Side-chain swaps in a minibinder against a molecular chaperone

The binder covers an exposed beta strand of the target, a molecular chaperone, along with part of a neighbouring strand and the loop leading into the exposed one. Much of this surface is made of small or hydrophobic residues. All structures and outcomes here are computed, with each effect judged by comparing predicted interfaces, and nothing is measured.

Target sequence: MKVVAVILGMLLYALNVQAGPAINVGVVYDYLDGDKSTYLKRIFNGGSSTAFVKVEVLEIVYDEQGVGREVALKSQAGVSARDGLMASPARLIIPVNGMQGTRLLYLGARSKERYFRVRYIPVVPEKEDAFAVSEEEREVYQNTLQAGVSVLAGYGTVFFVRPQDTRFDTRIDDDKGRYAIRNNGNSVILVDEFKSCVVGKPEDCHPTTKNHVLPGRTFSFIKEAGREYRFKLVEGLSQKNQAVKG

Starting binder, 67 residues: MFTLEEVEEIIKEKIKEIMGGDFNEEEIQEVLEEVKEILEERGEEVTIDDDYIYSYNSPFIFRLVLR

Predicted starting complex, target first:
């Protein structure tokens, strides 16, 4: 009797968990091969209510220091010549435990690599959002939201549009005190699962990192005595494990 | 480094701390600004745009909605 009452009390305290949609976009870096013009992105909803998702696309323009700036696409209005990346559909209704897809279509020049931010944003649907639901359905959804503040979690992915004639040319400069990976190709490469570990102690490592190296850029690090470094060099579908002694 | 779940938890904790029983636009902005400061102290580049908070260096976007 007393043990059952304590368990029930603990369950009642747990009832304060906020409910709602919980989307998952899988990976947050997507690559469009040079010979492809479309990419299917799947979005899953593991939450407790229907997800109404807006898909928004911006172009990322990088400066000489590698700092990205997100810029609105001029074809966003949908009436003139298209240039850039678009999502169709740009509005998704994803049931509980369901999945919906959007097709990301690229139109434009393919001589140089281009970069886009694709934002998947759960919203409370408004009439002007043009989701394909009735007024009654929209009101039912709004009435399921808890009074107060709702936290809607979304994702911003990076979408890489590779040049048509994708060419990888990775150069490694391994000097006494410095290791540098230079991207002389025309498409992004990845220095993946990069970690620095104490020699002889494979569990004593800094946290791993994922490093995109855009064309013309360099990833480098200082080699320290008593440390070893490991990473995976990714060039499109090609992967190579590298190990470097400090 | 913050996972999406860690950022979500920070946001929810600040909502409880700042918004008590009152839910208004000024308190939402206060929540967003405090979350931004926490994330920036650990190296995240964070933007607040209206009721959204997001980062250019991380995949997360959050929107706070009053009902």
């Amino acid at each position: 009797m007393k043990v059952v009452a304590v368990i029930l009390g603990m369950l009642l305290y747990a009832l304060n968990v906020q409910a709602g949609p919980a989307i998952n976009v899988g990976v947050v870096y997507d690559y469009l091969d040079g010979d492809k013009s479309t990419y299917l992105k799947r979005i899953f909803n593991g939450g407790s209510s229907t997800a109404f998702v807006k898909v928004e696309v911006l172009e990322i323009v990088y400066d000489e220091q590698g700092v990205g700036r997100e810029v609105a696409l001029k074809s966003q209005a949908g009436v003139s010549a298209r240039d850039g990346l678009m999502a169709s559909p740009a509005r998704l209704i994803i049931p509980v435990n369901g999945m919906q897809g959007t097709r990301l279509l690229y139109l434009g020049a393919r001589s140089k690599e281009r970069y886009f931010r694709v934002r998947y944003i759960p919203v409370v649907p408004e009439k002007e959002d043009a989701f394909a639901v009735s007024e009654e359905e929209r009101e039912v959804y709004q009435n399921t939201l808890q009074a107060g503040v709702s936290v809607l979690a979304g994702y911003g992915t990076v979408f890489f549009v590779r040049p048509q004639d994708t060419r990888f040319d990775t150069r490694i400069d391994d000097d006494k005190g410095r290791y540098a990976i230079r991207n002389n190709g025309n498409s992004v490469i990845l220095v993946d699962e990069f970690k620095s570990c104490v020699v002889g102690k494979p569990e004593d490592c800094h946290p791993t990192t994922k490093n995109h190296v855009l064309p013309g850029r360099t990833f480098s690090f200082i080699k320290e005595a008593g440390r070893e470094y490991r990473f995976k060099l990714v060039e499109g579908l090609s992967q190579k494990n590298q190990a470097v002694k400090g | 480094m913050f996972t999406l779940e860690e950022v979500e938890e920070i946001i929810k904790e600040k909502i409880k701390e700042i918004m008590g029983g009152d839910f208004n636009e000024e308190e939402i902005q206060e929540v967003l600004e405090e979350v931004k400061e926490i994330l920036e102290e650990r190296g995240e580049e964070v933007t607040i745009d209206d009721d959204y908070i997001y980062s250019y260096n991380s995949p997360f976007i959050f929107r706070l909605v009053l009902r």

At the start, the binder's third strand and its flanking loops lie along the target strand. Binder residues P59, I61, R63, V65 and R67 make backbone hydrogen bonds with target G156, G154, L152, S150 and G148, respectively, while the binder's first helix rests against target V149, V151 and Y155. Each trial applies one or more swaps to the template, meaning the best design so far. Swaps always refer to binder residues.

The first trial combines I28V, Y56K and I61L. Versus the template, this variant is predicted to be the stronger binder, and it becomes the new template. In the third strand, L61 keeps the backbone bond to target G154 and the contacts with R119 and Y155, and it also reaches the hydrophobic target I121. Binder L64 gains contact with target V151. Loop residue Y56 had leaned on target E70 and bonded to R117, whereas K56 only grazes R117. Position 28, in the second helix, stays off the interface. Better hydrophobic packing may account for the gain, but no single swap can be credited.

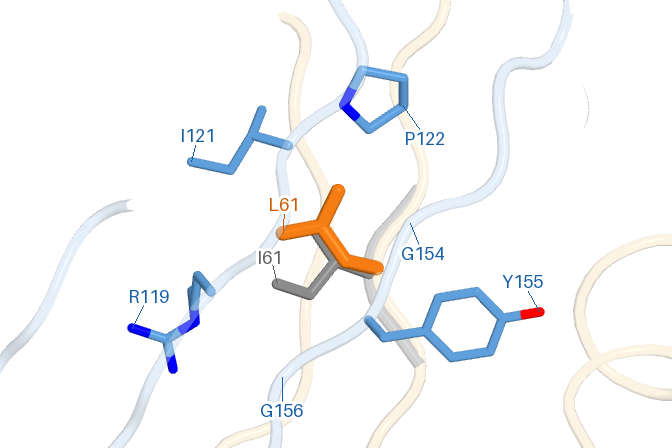
I61L beside target R119, I121, G154 and Y155, with the old side chain gray, the new one orange and target residues blue. Each close-up shows one of several predicted models, with close polar atoms joined by dashes; the text follows the consensus of the predictions, so the two can differ.

The next trial changes two third-strand residues. If the binder undergoes F62V and V65W, its complex with the target is expected to form far less readily, and the template stands. Beforehand, F62 covers target V151 and A153, and V65 sits against V124 and L152. The variant cannot be placed reliably on the target, so its contacts are unknown. Valine may leave a gap where the ring was, or tryptophan may be too bulky for its site.

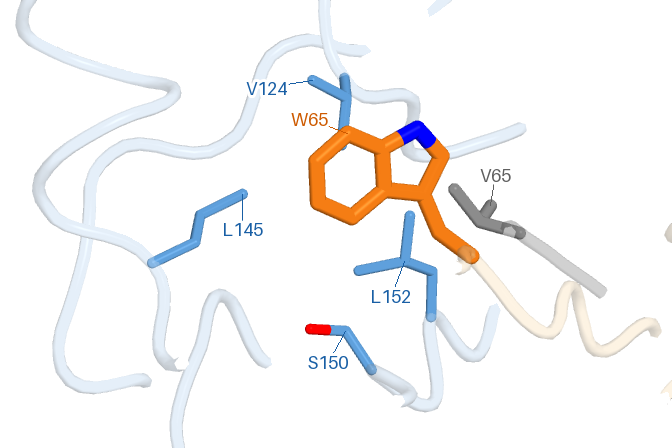
V65W with target V124, L145, S150 and L152.

Predicted affinity following L64I and R67Y turns out lower, so neither is kept. L64 lies against target V149 and V151, but I64 merely brushes V149 and S150. At the binder's tip, Y67 retains the backbone bond to target G148 and the contact with L145, while trading Q146 for S150. Binder R63 picks up target V123. Isoleucine branches closer to the backbone than leucine and may fit the valines poorly, though the tyrosine could also be responsible.

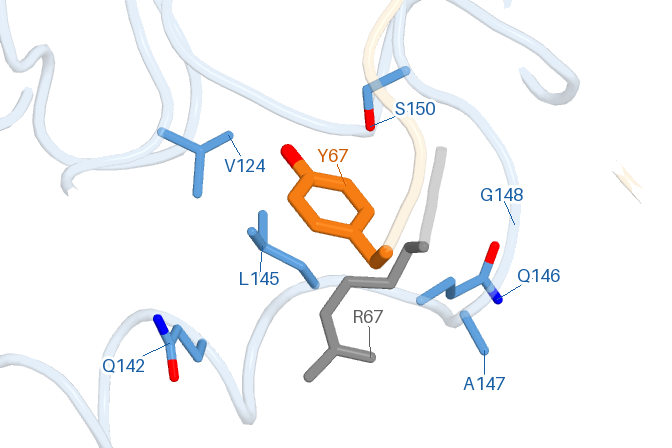
R67Y near target L145, Q146, G148 and S150.

With E8L, Y54F and L66V in place, the binder is modelled to underperform the template, and the swaps are dropped. In the first helix, L8 makes firm contact with target V151, which the glutamate only skimmed. F54, in the second strand, meets target R119 as the tyrosine did. Shortening L66 loosens the third strand's hold on target V149. Binder L4 also leaves target A153 and Y155, and L64 leaves V151, so the new hydrophobic contact may come at the expense of existing ones.

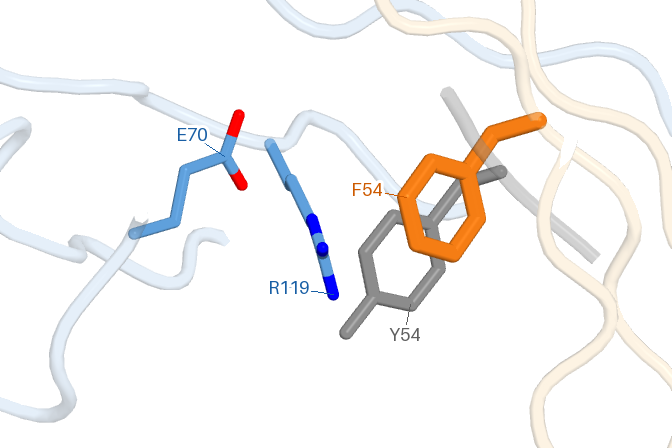
Y54F beside target E70 and R119.

The following trial is E27K alone. Versus the template, this variant is probably the stronger binder according to the prediction, and it is carried forward. Position 27 lies in the second helix and has no lasting contact with the target as either glutamate or lysine. The contacts therefore do not explain the result. Reversing the charge might act on the binder's own fold or on longer-range electrostatics.

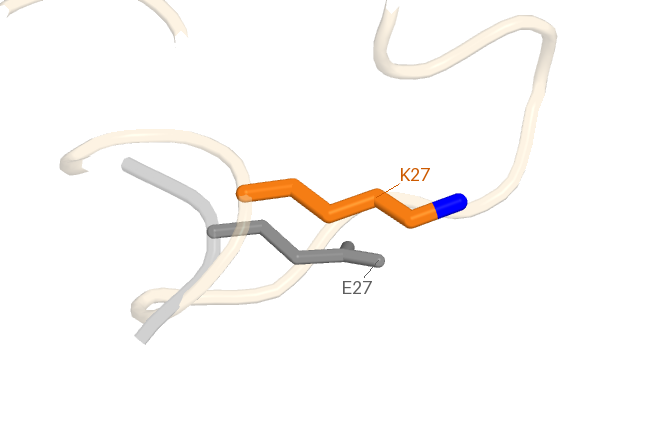
E27K, with no target residue close enough to be drawn.

If the binder undergoes F60K, the complex is predicted to form less readily, and F60 stays. Both side chains at this third-strand position only skim target G154. The differences appear elsewhere: binder L4 loses target A153, F62 loses V151, and R67 loses its hydrogen bond to the backbone of Q142. The phenylalanine may help hold its neighbours in position, a job for which a flexible, charged lysine is less suited.

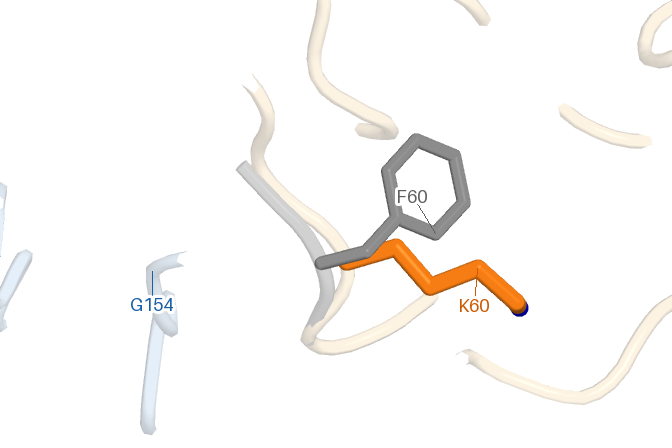
F60K next to target G154.

Computed affinity following R67Q turns out about unchanged, and the template keeps its arginine. Glutamine preserves the contact with target L145 and the backbone bond to G148, but gives up the hydrogen bond to the backbone of Q142. That bond and the arginine's positive charge therefore seem to add little.

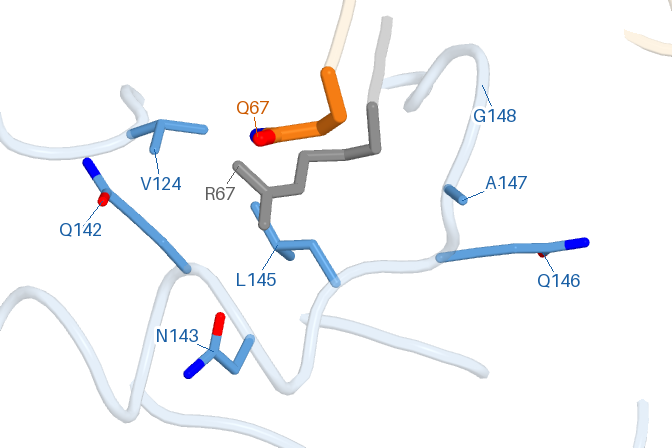
R67Q among target Q142, L145 and G148.

With F23Y and R67Y in place, the binder is predicted to fall far short of the template, and both are discarded. Loop residue 23 touches target G148 and V149 with either ring. Y67 loses the bond to target Q142 but adds contacts with V124, Q146 and S150, including a hydrogen bond to S150. Meanwhile binder V65 loses target V124, and L4 loses A153. The tyrosine at the tip may displace V65, and the hydroxyl on Y23 may be awkward beside a nonpolar patch. Both variants carrying Y67 fare worse, although neither tests it alone.

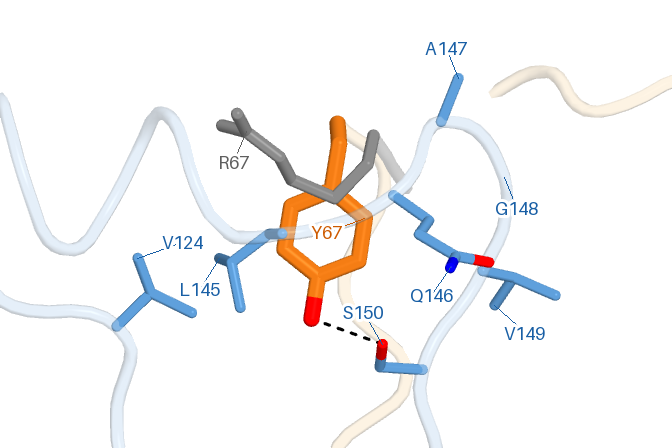
R67Y with target V124, L145, Q146 and S150.

Another single swap is L66M. Versus the template, the variant is expected to be the weaker binder, so leucine remains. Either residue makes only glancing contact with target G148 and V149, which leaves the loss unexplained by contacts. Leucine's particular shape may help seat the end of the third strand.

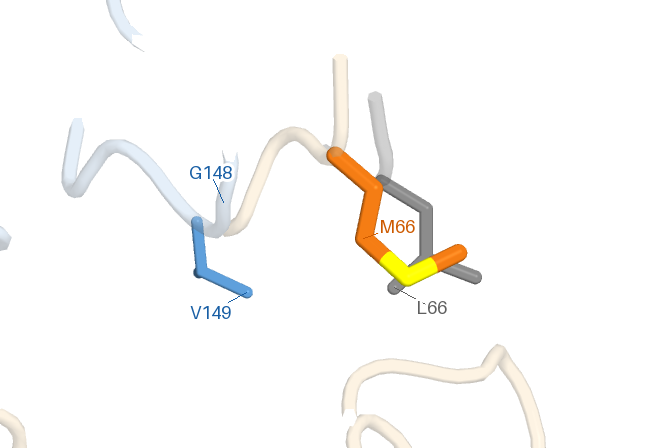
L66M beside target G148 and V149.

If the binder undergoes L4Y and F62M, the modelled complex forms far less readily, and the template is retained. L4, in the first helix, rests on target A153 and Y155, and F62 on V151 and A153, so both swaps affect the same patch. No dependable bound arrangement emerges for the variant. Tyrosine may crowd the patch, or methionine may fail to replace the broad, rigid ring.

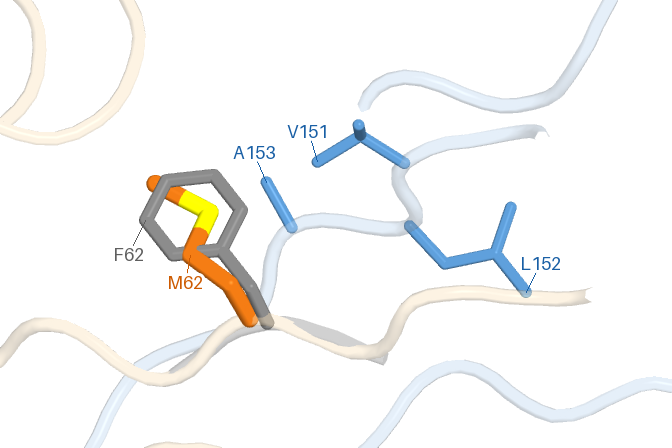
F62M with target V151, L152 and A153.

Predicted affinity following I11L and L66I turns out lower, and the pair is set aside. I11, in the first helix, sits firmly against target V151, while L11 hardly reaches it. I66 grazes target G148 and V149 just as leucine does. Both swaps preserve size and hydrophobicity, which points to shape as the issue, but their effects cannot be separated.

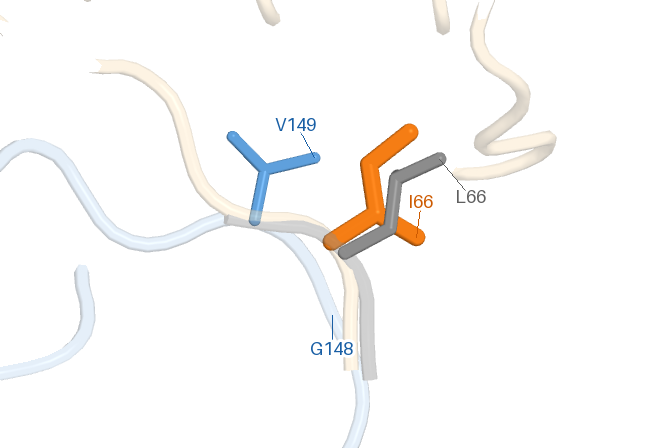
L66I near target G148 and V149.

With M19A in place, the binder is computed to underperform the template, so methionine stays. M19 reaches from the first helix to target V149, and alanine is too short to do so. Binder F23 also loses target G148. The long nonpolar side chain probably helps cover the valine and support the adjoining binder loop.

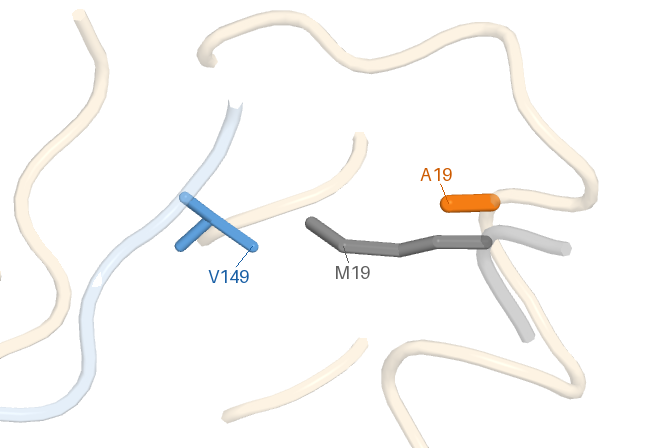
M19A beside target V149.

The next pair is F62I and R63Y. Versus the template, this variant is predicted to be much the weaker binder, and it is not kept. I62 only brushes target V151 and L152, in place of the ring's close fit over V151 and A153. Y63 keeps the backbone bond to target L152 and adds packing against V123 and L152. Binder Y54 and K56 gain hydrogen bonds to target R119 and the backbone of G68, without rescuing the design. Every replacement of F62 comes with a large loss, suggesting that the ring matters, though each has a companion swap.

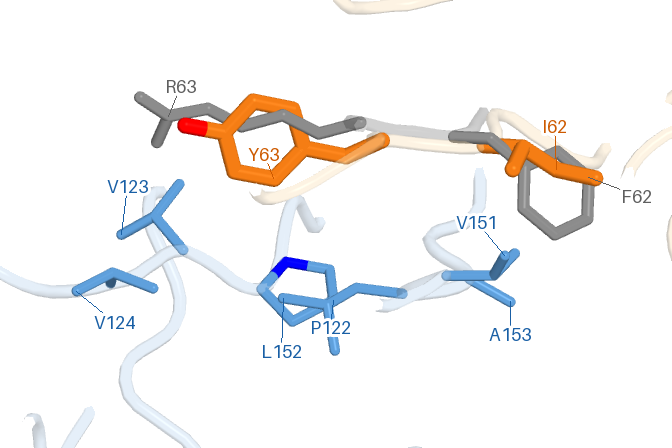
F62I and R63Y with target V123, V151, L152 and A153.

If the binder undergoes I15S, R63Q and V65A, the complex is expected to form far less readily, and the template stands. S15 still touches target V149 from the first helix, but puts a small polar group where a hydrophobic one was. Q63 and A65 keep their backbone bonds, though A65 no longer reaches target V124. Binder L4 loses target Y155, M19 loses V149 and F23 loses G148. Binder D49 gains a salt bridge and Y54 a hydrogen bond, both with target R119, yet these apparently cannot offset the thinner hydrophobic packing.

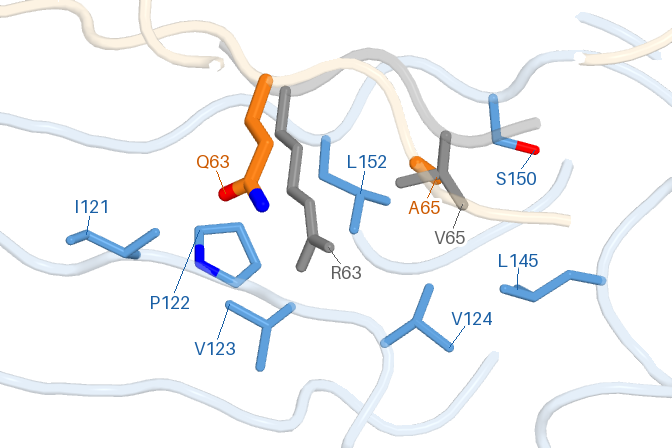
R63Q and V65A near target V124, S150 and L152.

Predicted affinity following L4M and L61F turns out much higher, and this variant becomes the template. F61 keeps the backbone bond to target G154 and the contacts with I121 and Y155, while exchanging R119 for P122. Binder R63 gains a hydrogen bond to the backbone of that proline. M4 stays on target Y155 but leaves A153, and binder M19 and Y54 lose target V149 and R119, respectively. An aromatic ring plausibly suits the nonpolar space spanning the two target strands, although the methionine may contribute too.

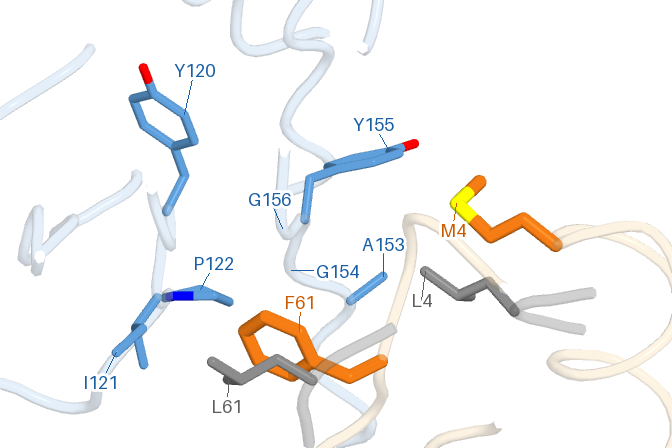
L4M and L61F with target I121, P122, G154 and Y155.

With E30K and F61L in place, the binder is modelled to perform far below the template, so both are dropped. Position 30, in the second helix, is off the interface before and after. L61 returns to target R119 and loses P122. Binder R63 loses its bond to target P122 and F60 loses Y155, while M19, Y54 and K56 regain earlier contacts. Since M4 is still present, this supports F61 as the main source of the previous gain. It is not conclusive, because E27K shows that a charge swap away from the interface can matter.

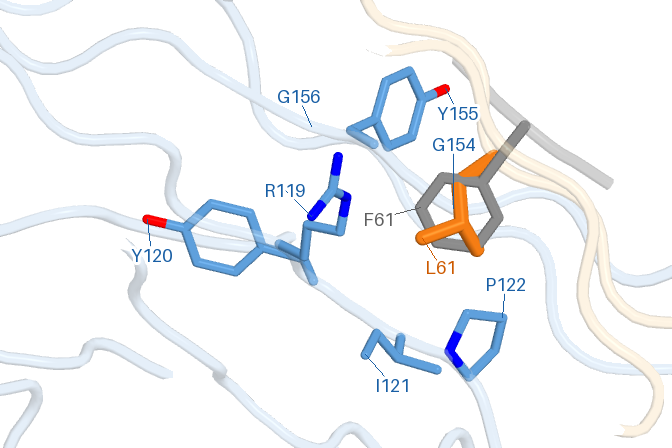
F61L with target R119, I121, P122 and Y155.

The best design overall carries L4M, E27K, I28V, Y56K and I61F relative to the start. It is predicted to bind far better than the starting binder, and its interface is modelled with confidence.

Final sequence: MFTMEEVEEIIKEKIKEIMGGDFNEEKVQEVLEEVKEILEERGEEVTIDDDYIYSKNSPFFFRLVLR

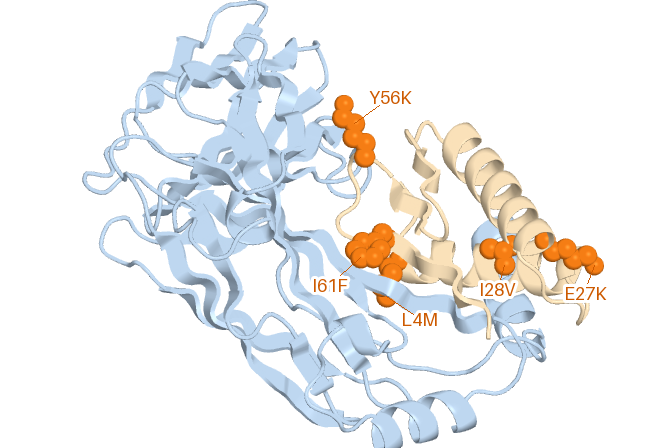
The final complex, with the target pale blue, the binder pale orange and the side chains that differ from the start as orange spheres.

The predictions favor a binder that pairs its backbone with the target from G148 to G156 and covers both sides of that strand with well-fitted hydrophobic side chains. On one side, they favor phenylalanine at binder position 61, against target I121, P122 and Y155, and a compact valine at 65. On the other, they favor phenylalanine at 62 over target V151 and A153, leucine at 64, and nonpolar support from binder M4, I11, I15, M19 and F23. Much of this rests on combined swaps. Single swaps more directly support keeping M19, F60 and L66 and placing lysine at 27, and they show that position 67 accepts glutamine as well as arginine.

The predictions argue against replacing the ring at binder position 62, putting a charge at 60, using tyrosine at 67 or trimming the side chains that cover target V149. Even swaps between similar hydrophobic residues call for care, and extra polar contacts around target R119 do not appear to make up for lost packing along the strand.